Recognizing the thiamine biosynthesis protein ThiS from Dyella, a small sulfur carrier, at the site considered here means satisfying two kinds of surface at once. Strand residues F43, I112, A113 and L115 offer nonpolar surface, with the polar side chains of N41 and Q111 among them. Beside them runs a loop, S95 to E98, that is polar and, at D97 and E98, acidic. A binder must cover the first without leaving the second unsatisfied.

Target, ThiS: MGGRARRCRCIARRRAGRCLRQRPSGRVPALRECPMKVRINLFGALRDADASGYIELEVPEPCTIGELRELLRDHLRTYAPHISVGLVQRSAFASNDEILHNHRLLPEHGQIAILPPVSGG

The binder was a nanobody, numbered here sequentially along its chain rather than by an antibody scheme.

Starting nanobody: QVQLAESGGGLVQPGGSLRLSCSASGGFDGILMTGWYRQAPGKQRELVASIFSNGGGATNYADSVKGRFTISRDNVEKRVYLEMNNLKPEDTAVYYCNALYDYRFYWGQGTQVTVSS

Modelled complex:
Amino acid sequence: MGGRARRCRCIARRRAGRCLRQRPSGRVPALRECPMKVRINLFGALRDADASGYIELEVPEPCTIGELRELLRDHLRTYAPHISVGLVQRSAFASNDEILHNHRLLPEHGQIAILPPVSGG
Amino acid sequence: QVQLAESGGGLVQPGGSLRLSCSASGGFDGILMTGWYRQAPGKQRELVASIFSNGGGATNYADSVKGRFTISRDNVEKRVYLEMNNLKPEDTAVYYCNALYDYRFYWGQGTQVTVSS
């Protein structure tokens, strides 16, 4: 079996609405992780990472901000290696009305901003 | 510091339309994100729509307003608008804009929208 990631198939549940992953193999499917799409809007020095002004990633659901930070770092290592890992680690993430720390979950609507620190000298 | 002001609220019949405007006294070009929120009496404030100022210009809408409301940013007039169409009584609330500026969120004082026959 190759290293190909297996896809989640979401099934609406009567109560929780959580996705259930199903496989044709007959194994018990993974019950919680479906990929969701997140758009990360780029500001400041991070604008140089993508000319469109944003990066879209598929991430597990649920996904913490800390996990998103790691996924973004891995993405940038491949597609924008001129952006330092330290910049991503020092940047803040924001929802529409608050700064989100690493333990927080991504917003349900999948839109978020990344704000690099203000450069000092 | 940014000071935000909403305008355009009022009384409208069901099915009607209103256009809300959010302006900033200084600092508009530094605003990274603007959102419209609403709060009905006895309820928590909820996000209605948001727009980013970066190159993507991405918008986001609450499910209850998708297809009826449109948020836009006008960099010449230095305003963010919320066009509200096909208004319903459940849209009655005080509407607030907010803005992300200098790593802080600023809020306007709100404008009342009342949808009633």
């Amino acid at each position: 079996m190759g290293g190909r990631a297996r896809r989640c198939r979401c099934i609406a549940r009567r109560r929780a609405g959580r996705c259930l992953r199903q496989r044709p193999s007959g194994r018990v499917p993974a019950l919680r992780e479906c990929p969701m799409k997140v758009r990360i809007n780029l500001f400041g020095a991070l604008r140089d990472a993508d000319a469109s002004g944003y990066i879209e990633l598929e991430v597990p659901e649920p996904c913490t901000i800390g996990e998103l930070r790691e996924l973004l770092r891995d993405h940038l290592r491949t597609y924008a290696p001129h952006i330092s890992v330290g910049l991503v680690q020092r940047s803040a993430f924001a929802s529409n009305d608050e700064i989100l720390h690493n333990h927080r979950l991504l917003p349900e609507h999948g839109q978020i901003a990344i704000l690099p620190p203000v450069s000092g000298g | 510091q940014v000071q935000l002001a909403e305008s355009g609220g009022g009384l409208v019949q069901p099915g009607g339309s209103l256009r809300l405007s959010c302006s900033a006294s200084g600092g508009f070009d530094g605003i990274l994100m603007t959102g419209w929120y609403r709060q009905a009496p006895g309820k928590q404030r909820e996000l209605v729509a948001s727009i980013f100022s970066n190159g993507g210009g991405a918008t986001n809408y609450a499910d209850s307003v998708k297809g009826r409301f449109t948020i836009s940013r006008d960099n010449v007039e230095k305003r963010v608008y919320l066009e509200m169409n096909n208004l319903k009584p459940e849209d009655t609330a005080v509407y607030y804009c907010n803005a992300l500026y200098d790593y802080r969120f600023y809020w306007g004082q709100g404008t009342q929208v009342t949808v009633s026959s």

In the starting complex, L32 of CDR1 lay against target F43, and F52 of CDR2 covered N41, F43, Q111, I112 and A113. N54 contacted N41 and F43, and its side chain hydrogen-bonded to the backbone of G53. In CDR3, L100 and Y103 met L115, while F105 rested on N96, D97 and E98. Framework residues Y37 and W107 added contacts to D97. Both the complexes and the verdicts on binding described below were computed from models; none was measured.

The first variant, M33L/Y103V, changed CDR1 and CDR3 of the starting design together. M33 had contacted target S95 and N96; Y103 had touched L115, P116 and V118, and its side chain had hydrogen-bonded to the backbone of P116. Predicted binding to the target under M33L/Y103V was impaired, and the starting design remained the template. No reliable placement emerged for either new side chain. Valine cannot make a side-chain hydrogen bond, which probably contributed, although the pair does not separate the two effects.

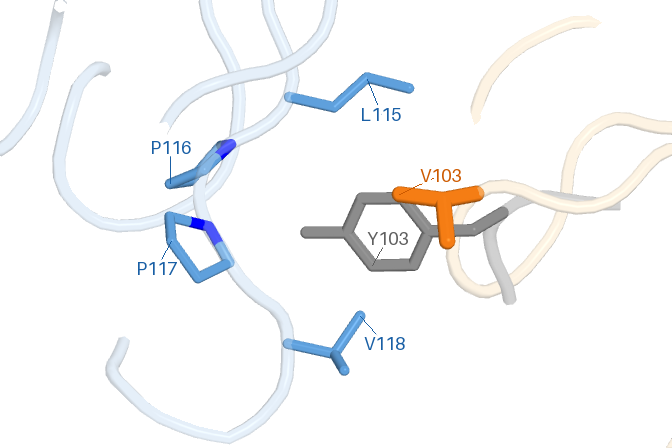
Close-up of Y103V, with the old side chain in gray, the new one in orange and target residues L115, P116, P117 and V118 in blue. Only one of the repeated predictions is pictured each time, with dashes for its possible hydrogen bonds; the discussion ignores those that don't recur across predictions.

T59L/F105H was tried next. T59, in CDR2, had only grazed target Q111, whereas F105 had lain across N96, D97 and E98. The double substitution was predicted to weaken binding severely, so the template did not change. The model gave no trustworthy position for L59 or H105. Histidine's smaller, more polar ring may have replaced phenylalanine's poorly, but T59L could also have done harm.

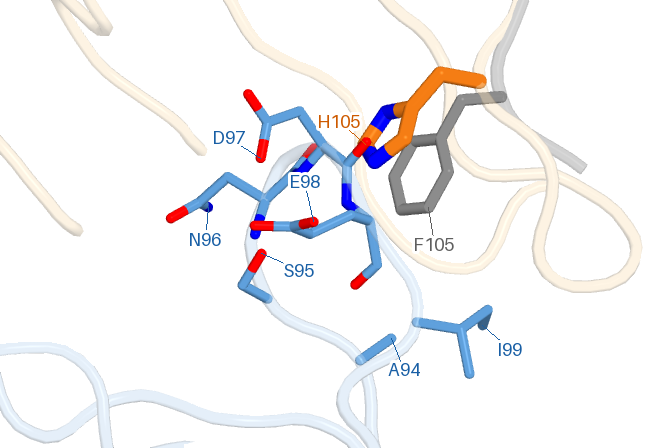
F105H laid onto the earlier design's pose, near target residues A94, S95, N96, D97, E98 and I99.

G56N/L100Q paired a CDR2 glycine with a CDR3 leucine. G56 had no lasting contact with the target; L100 had rested against L115. As a result of G56N/L100Q, predicted affinity toward the target was lost by a wide margin, and the template stood. Neither replacement could be placed with confidence. Glutamine's polar side chain is a likely poor match for nonpolar L115, though the share owed to G56N is unknown.

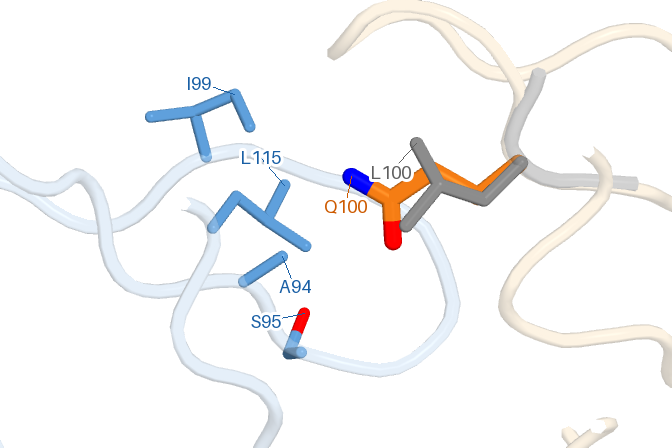
L100Q laid onto the earlier design's pose, near target residues A94, S95, I99 and L115.

L32A was a single substitution in CDR1. It cut back the leucine that had contacted F43 to a much smaller nonpolar side chain. Predicted binding after L32A was stronger, and this variant became the template. A32 still touched F43, while binder Y103 lost its contact with V118. Those contacts do not account for the gain; a better fit around the smaller residue is possible, but is not shown.

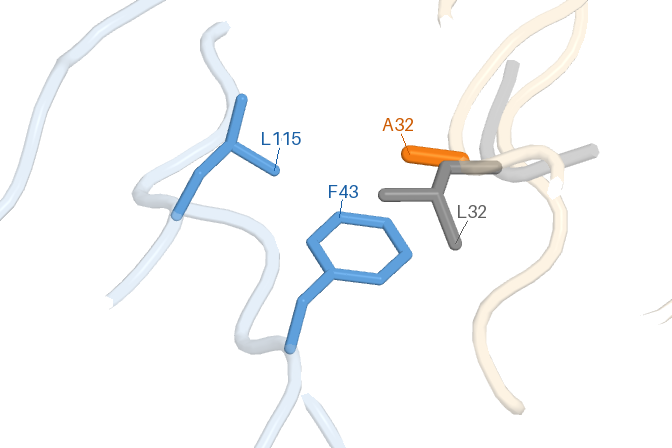
Close-up of L32A beside target residues F43 and L115.

With A32 in place, G56L/F105L was examined. G56 made at most a passing contact with target S52, and F105 still covered N96, D97 and E98. Benchmarked against the template, the G56L/F105L variant ranked far lower for predicted binding and was set aside. Neither leucine had a dependable modeled position. Leucine is nonpolar but lacks an aromatic ring, which may matter beside this polar, acidic loop; the accompanying change at G56 keeps that inference tentative.

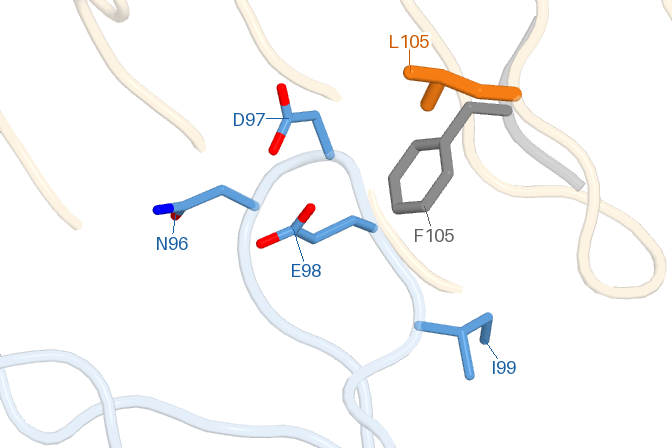
Close-up of F105L with target residues N96, D97, E98 and I99.

F52L then tested the center of CDR2 on its own. In the template, F52 touched N41, F43, Q111, I112 and A113 of the target. With F52L, predicted binding weakened greatly, and F52 was retained. L52 kept its contacts with N41 and F43 but lost those with Q111, I112 and A113. The likely reason is size: leucine is smaller than phenylalanine and covered less of the strand surface.

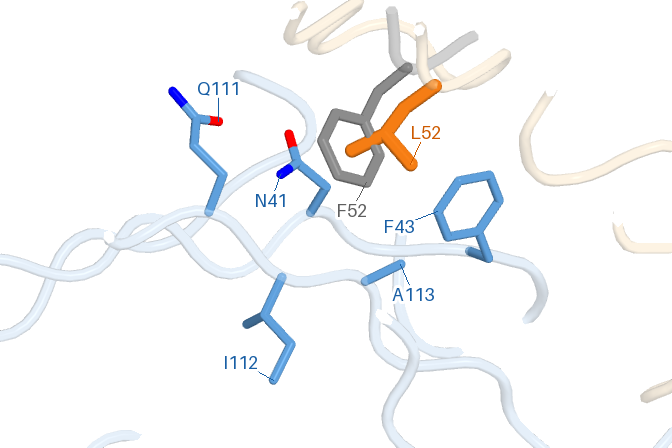
Close-up of F52L with target residues N41, F43, Q111, I112 and A113.

L100F, also a single substitution, exchanged the CDR3 leucine that met L115 for a larger, aromatic residue. Predicted binding to the target under L100F was strongly impaired, leaving the A32 design as the template. The model offered no credible placement for F100, so its contacts cannot be read. Since phenylalanine is also nonpolar, its greater bulk is the more plausible difficulty.

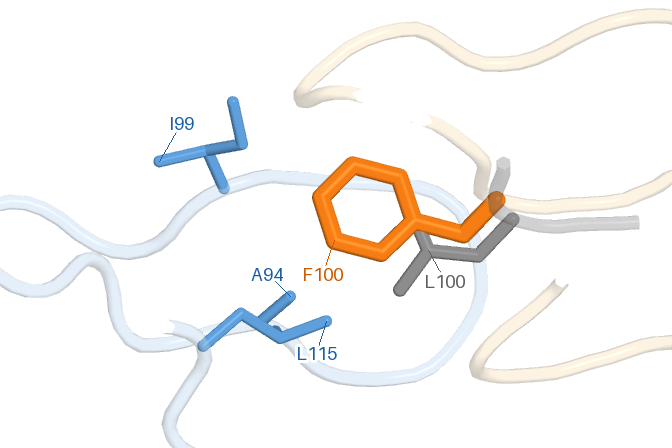
Close-up of L100F with target residues A94, I99 and L115.

A32V/G55L returned to CDR1 and added a change in CDR2. A32 had touched F43; G55 had made only slight contact with S52. The pair was predicted to improve binding, and it was carried forward as the new template. V32 now reached both F43 and L115, and L55 settled against S52, while a salt bridge between framework R45 and target D97 disappeared. The added nonpolar contact at V32 may have helped, but the two substitutions were not separated.

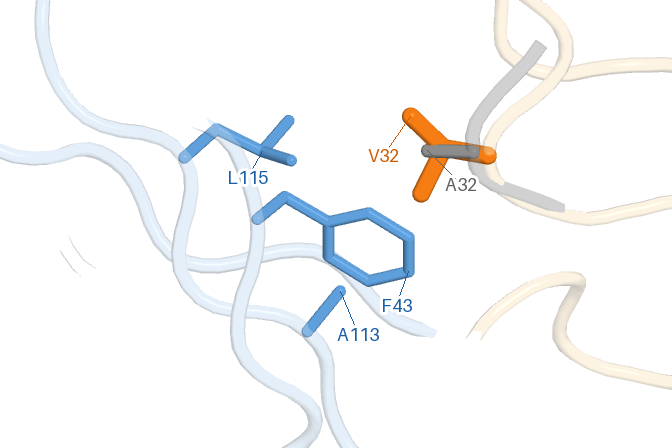
Close-up of A32V with target residues F43, A113 and L115.

V32Y/F105N altered both ends of the interface. V32 had been in contact with F43 and L115, and F105 with N96, D97 and E98. As a result of V32Y/F105N, predicted affinity toward the target was lost, again by a large margin; the template kept V32 and F105. No new contact could be assigned to Y32 or N105. Tyrosine is much bulkier than valine, and asparagine gives up an aromatic surface, so either change could have contributed.

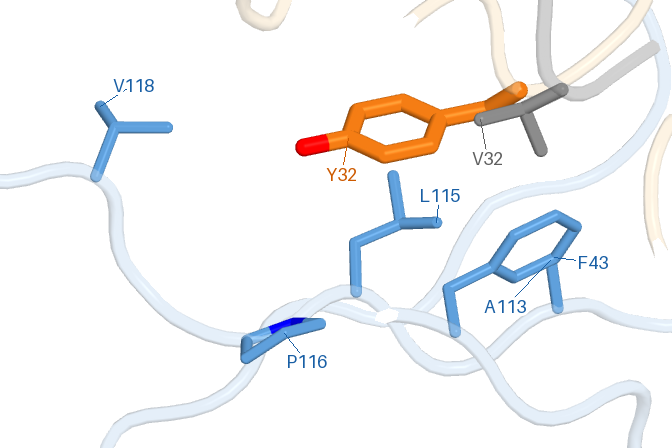
Close-up of V32Y with target residues F43, A113, L115, P116 and V118.

Y103H revisited the CDR3 tyrosine alone. In this template Y103 contacted L115 and V118, and its side chain hydrogen-bonded to the backbone of P116. Predicted binding after Y103H was about the same, and the template was left with its tyrosine. H103 reproduced all of those contacts. Histidine, like tyrosine, is an aromatic residue able to hydrogen-bond, which probably explains the tolerance.

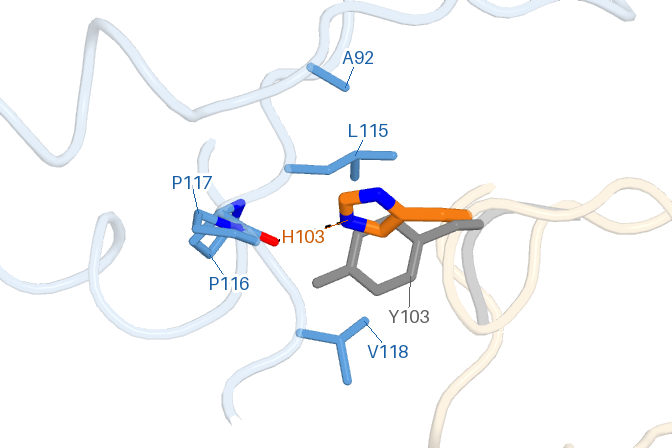
Close-up of Y103H with target residues A92, L115, P116, P117 and V118.

V32S/S53R placed a small polar residue in CDR1 and a positively charged one in CDR2. V32 had touched F43 and L115, while S53 had only skimmed F43. Benchmarked against the template, the V32S/S53R variant ranked much lower for predicted binding and was dropped. Neither side chain was confidently positioned. Serine's polarity suits the nonpolar neighbors of V32 less well, but the arginine may equally have been at fault.

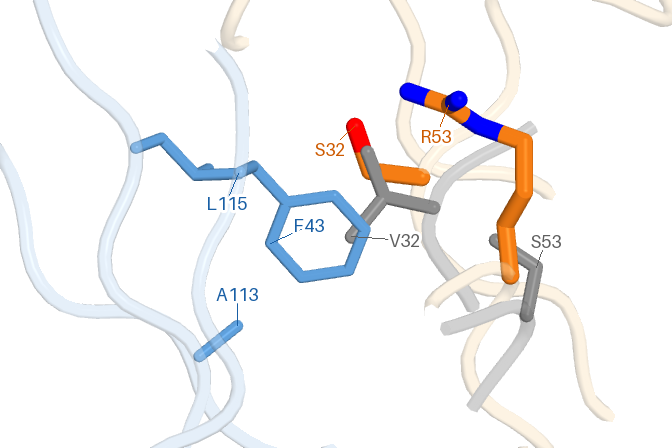
Close-up of V32S and S53R with target residues F43, A113 and L115.

M33L/S53F brought back a CDR1 substitution seen earlier, now with a different partner. M33 contacted S95 and N96; S53 still had only a slight touch on F43. With M33L/S53F, predicted binding improved, and the variant became the template. L33 retained S95 but not N96, and F53 met F43 no more firmly than the serine had. The contacts therefore do not explain the gain, nor can it be assigned to one substitution. The result does show that M33L was acceptable in this combination.

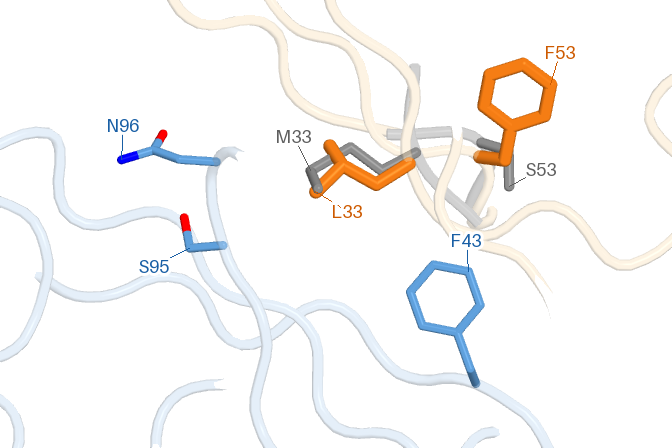
Close-up of M33L and S53F with target residues F43, S95 and N96.

N54V tested the polar side chain in CDR2. N54 hydrogen-bonded to the side chain of N41 and to the backbone of G53, and also lay against N41 and F43. Predicted binding to the target under N54V was severely impaired, so N54 stayed in the template. V54 had no reliable modeled placement. Valine's side chain cannot form hydrogen bonds, and losing both of asparagine's is the probable cost.

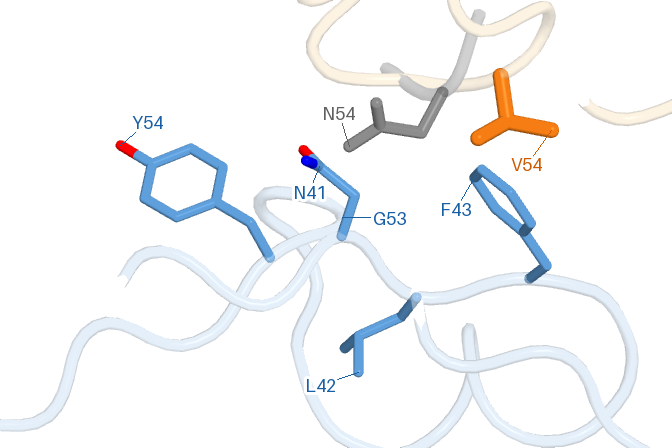
Close-up of N54V with target residues N41, L42, F43, G53 and Y54.

L33F/F52L enlarged one nonpolar residue and reduced another. L33 had contacted S95; F52 now covered N41, Q111, I112 and A113. The double substitution was predicted to weaken binding markedly, and the template was unchanged. Neither residue could be placed with confidence. The smaller side chain at position 52 again offers a likely reason, although L33F may have added to the loss.

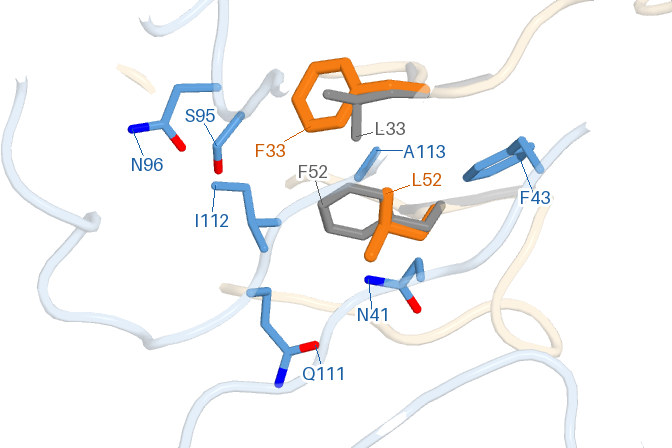
F52L and L33F laid onto the earlier design's pose, near target residues N41, F43, S95, N96, Q111, I112 and A113.

F52V/F105N changed two phenylalanines at once. F52 covered the same four strand residues as before, and F105 rested on N96, D97 and E98. As a result of F52V/F105N, predicted affinity toward the target was lost, and heavily; both phenylalanines were kept. No dependable contacts emerged for V52 or N105. Each replacement is smaller and lacks an aromatic ring, so lost coverage is a reasonable inference, without dividing the blame.

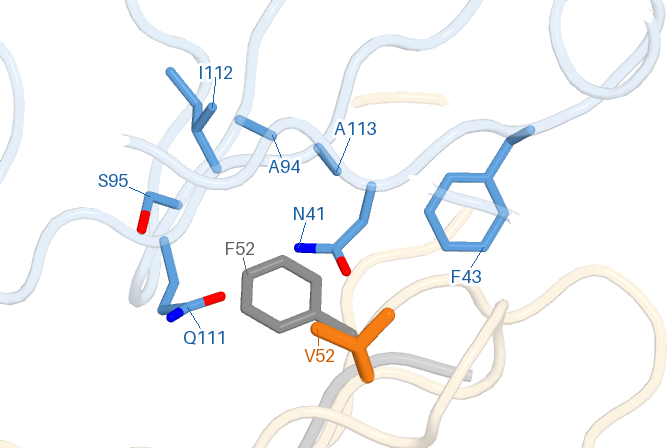
F52V laid onto the earlier design's pose, near target residues N41, F43, A94, S95, Q111, I112 and A113.

F53N examined the newer CDR2 phenylalanine by itself. F53 made only slight contact with F43. Predicted binding after F53N was weaker, and F53 remained. N53 kept the same slight contact, so the listed contacts do not explain the loss. Asparagine is more polar and smaller, but how that mattered here is unclear.

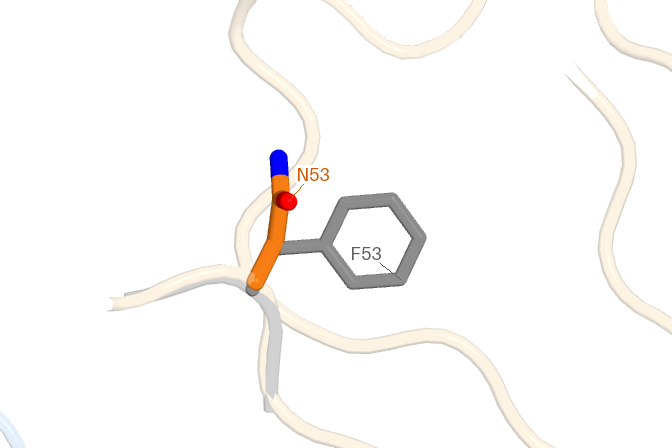
Close-up of F53N, where no target residue lies close enough to be drawn.

The overall best was therefore the M33L/S53F variant, which differed from the starting nanobody by L32V, M33L, S53F and G55L. Its predicted binding was far stronger than that of the starting design, and its modeled interface was confident.

Final nanobody: QVQLAESGGGLVQPGGSLRLSCSASGGFDGIVLTGWYRQAPGKQRELVASIFFNLGGATNYADSVKGRFTISRDNVEKRVYLEMNNLKPEDTAVYYCNALYDYRFYWGQGTQVTVSS

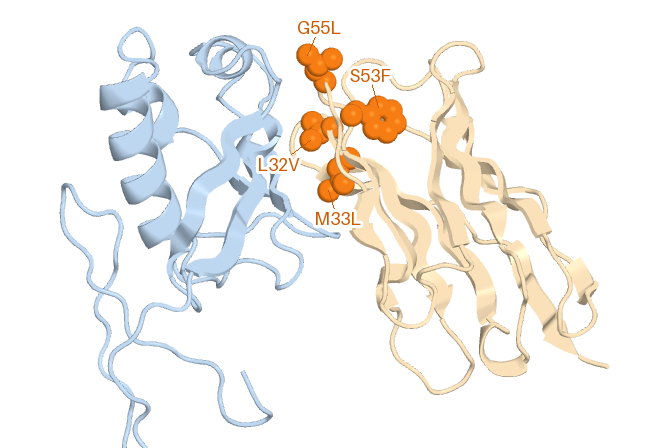
The whole final complex, with ThiS in pale blue, the nanobody in pale orange and the side chains that differ from the start as orange spheres.

What the predictions favor at this site is a broad aromatic residue over the strands, a small nonpolar one beside it, and precise polar contacts at the edge. Position 52 carries the first role: F52 covers N41, Q111, I112 and A113, and leucine alone there was costly. Position 32 favors a compact nonpolar side chain against F43 and L115. Alanine improved on leucine, and valine was part of a further gain; tyrosine and serine appeared only in losing pairs, so the case against them is weaker.

N54 should keep its hydrogen bonds to N41 and the G53 backbone, which valine cannot supply. Position 103 needs a side chain that can bond to the backbone of P116 while touching L115; tyrosine and histidine were predicted to serve equally well. Along the acidic loop, F105 is best retained over N96, D97 and E98. Histidine, leucine and asparagine all accompanied large losses there, but never as single changes.

L100 is also best left alone, since phenylalanine was harmful by itself, even though L100 is not among the final design's listed contacts. At position 33 leucine is acceptable, and at 53 phenylalanine is favored over asparagine, for reasons the contacts leave open. L55 adds contact with S52, but its separate value is untested. Above all, the predictions advise against trimming the aromatic at 52, removing the hydrogen-bonding side chain at 54, or adding bulk at 100.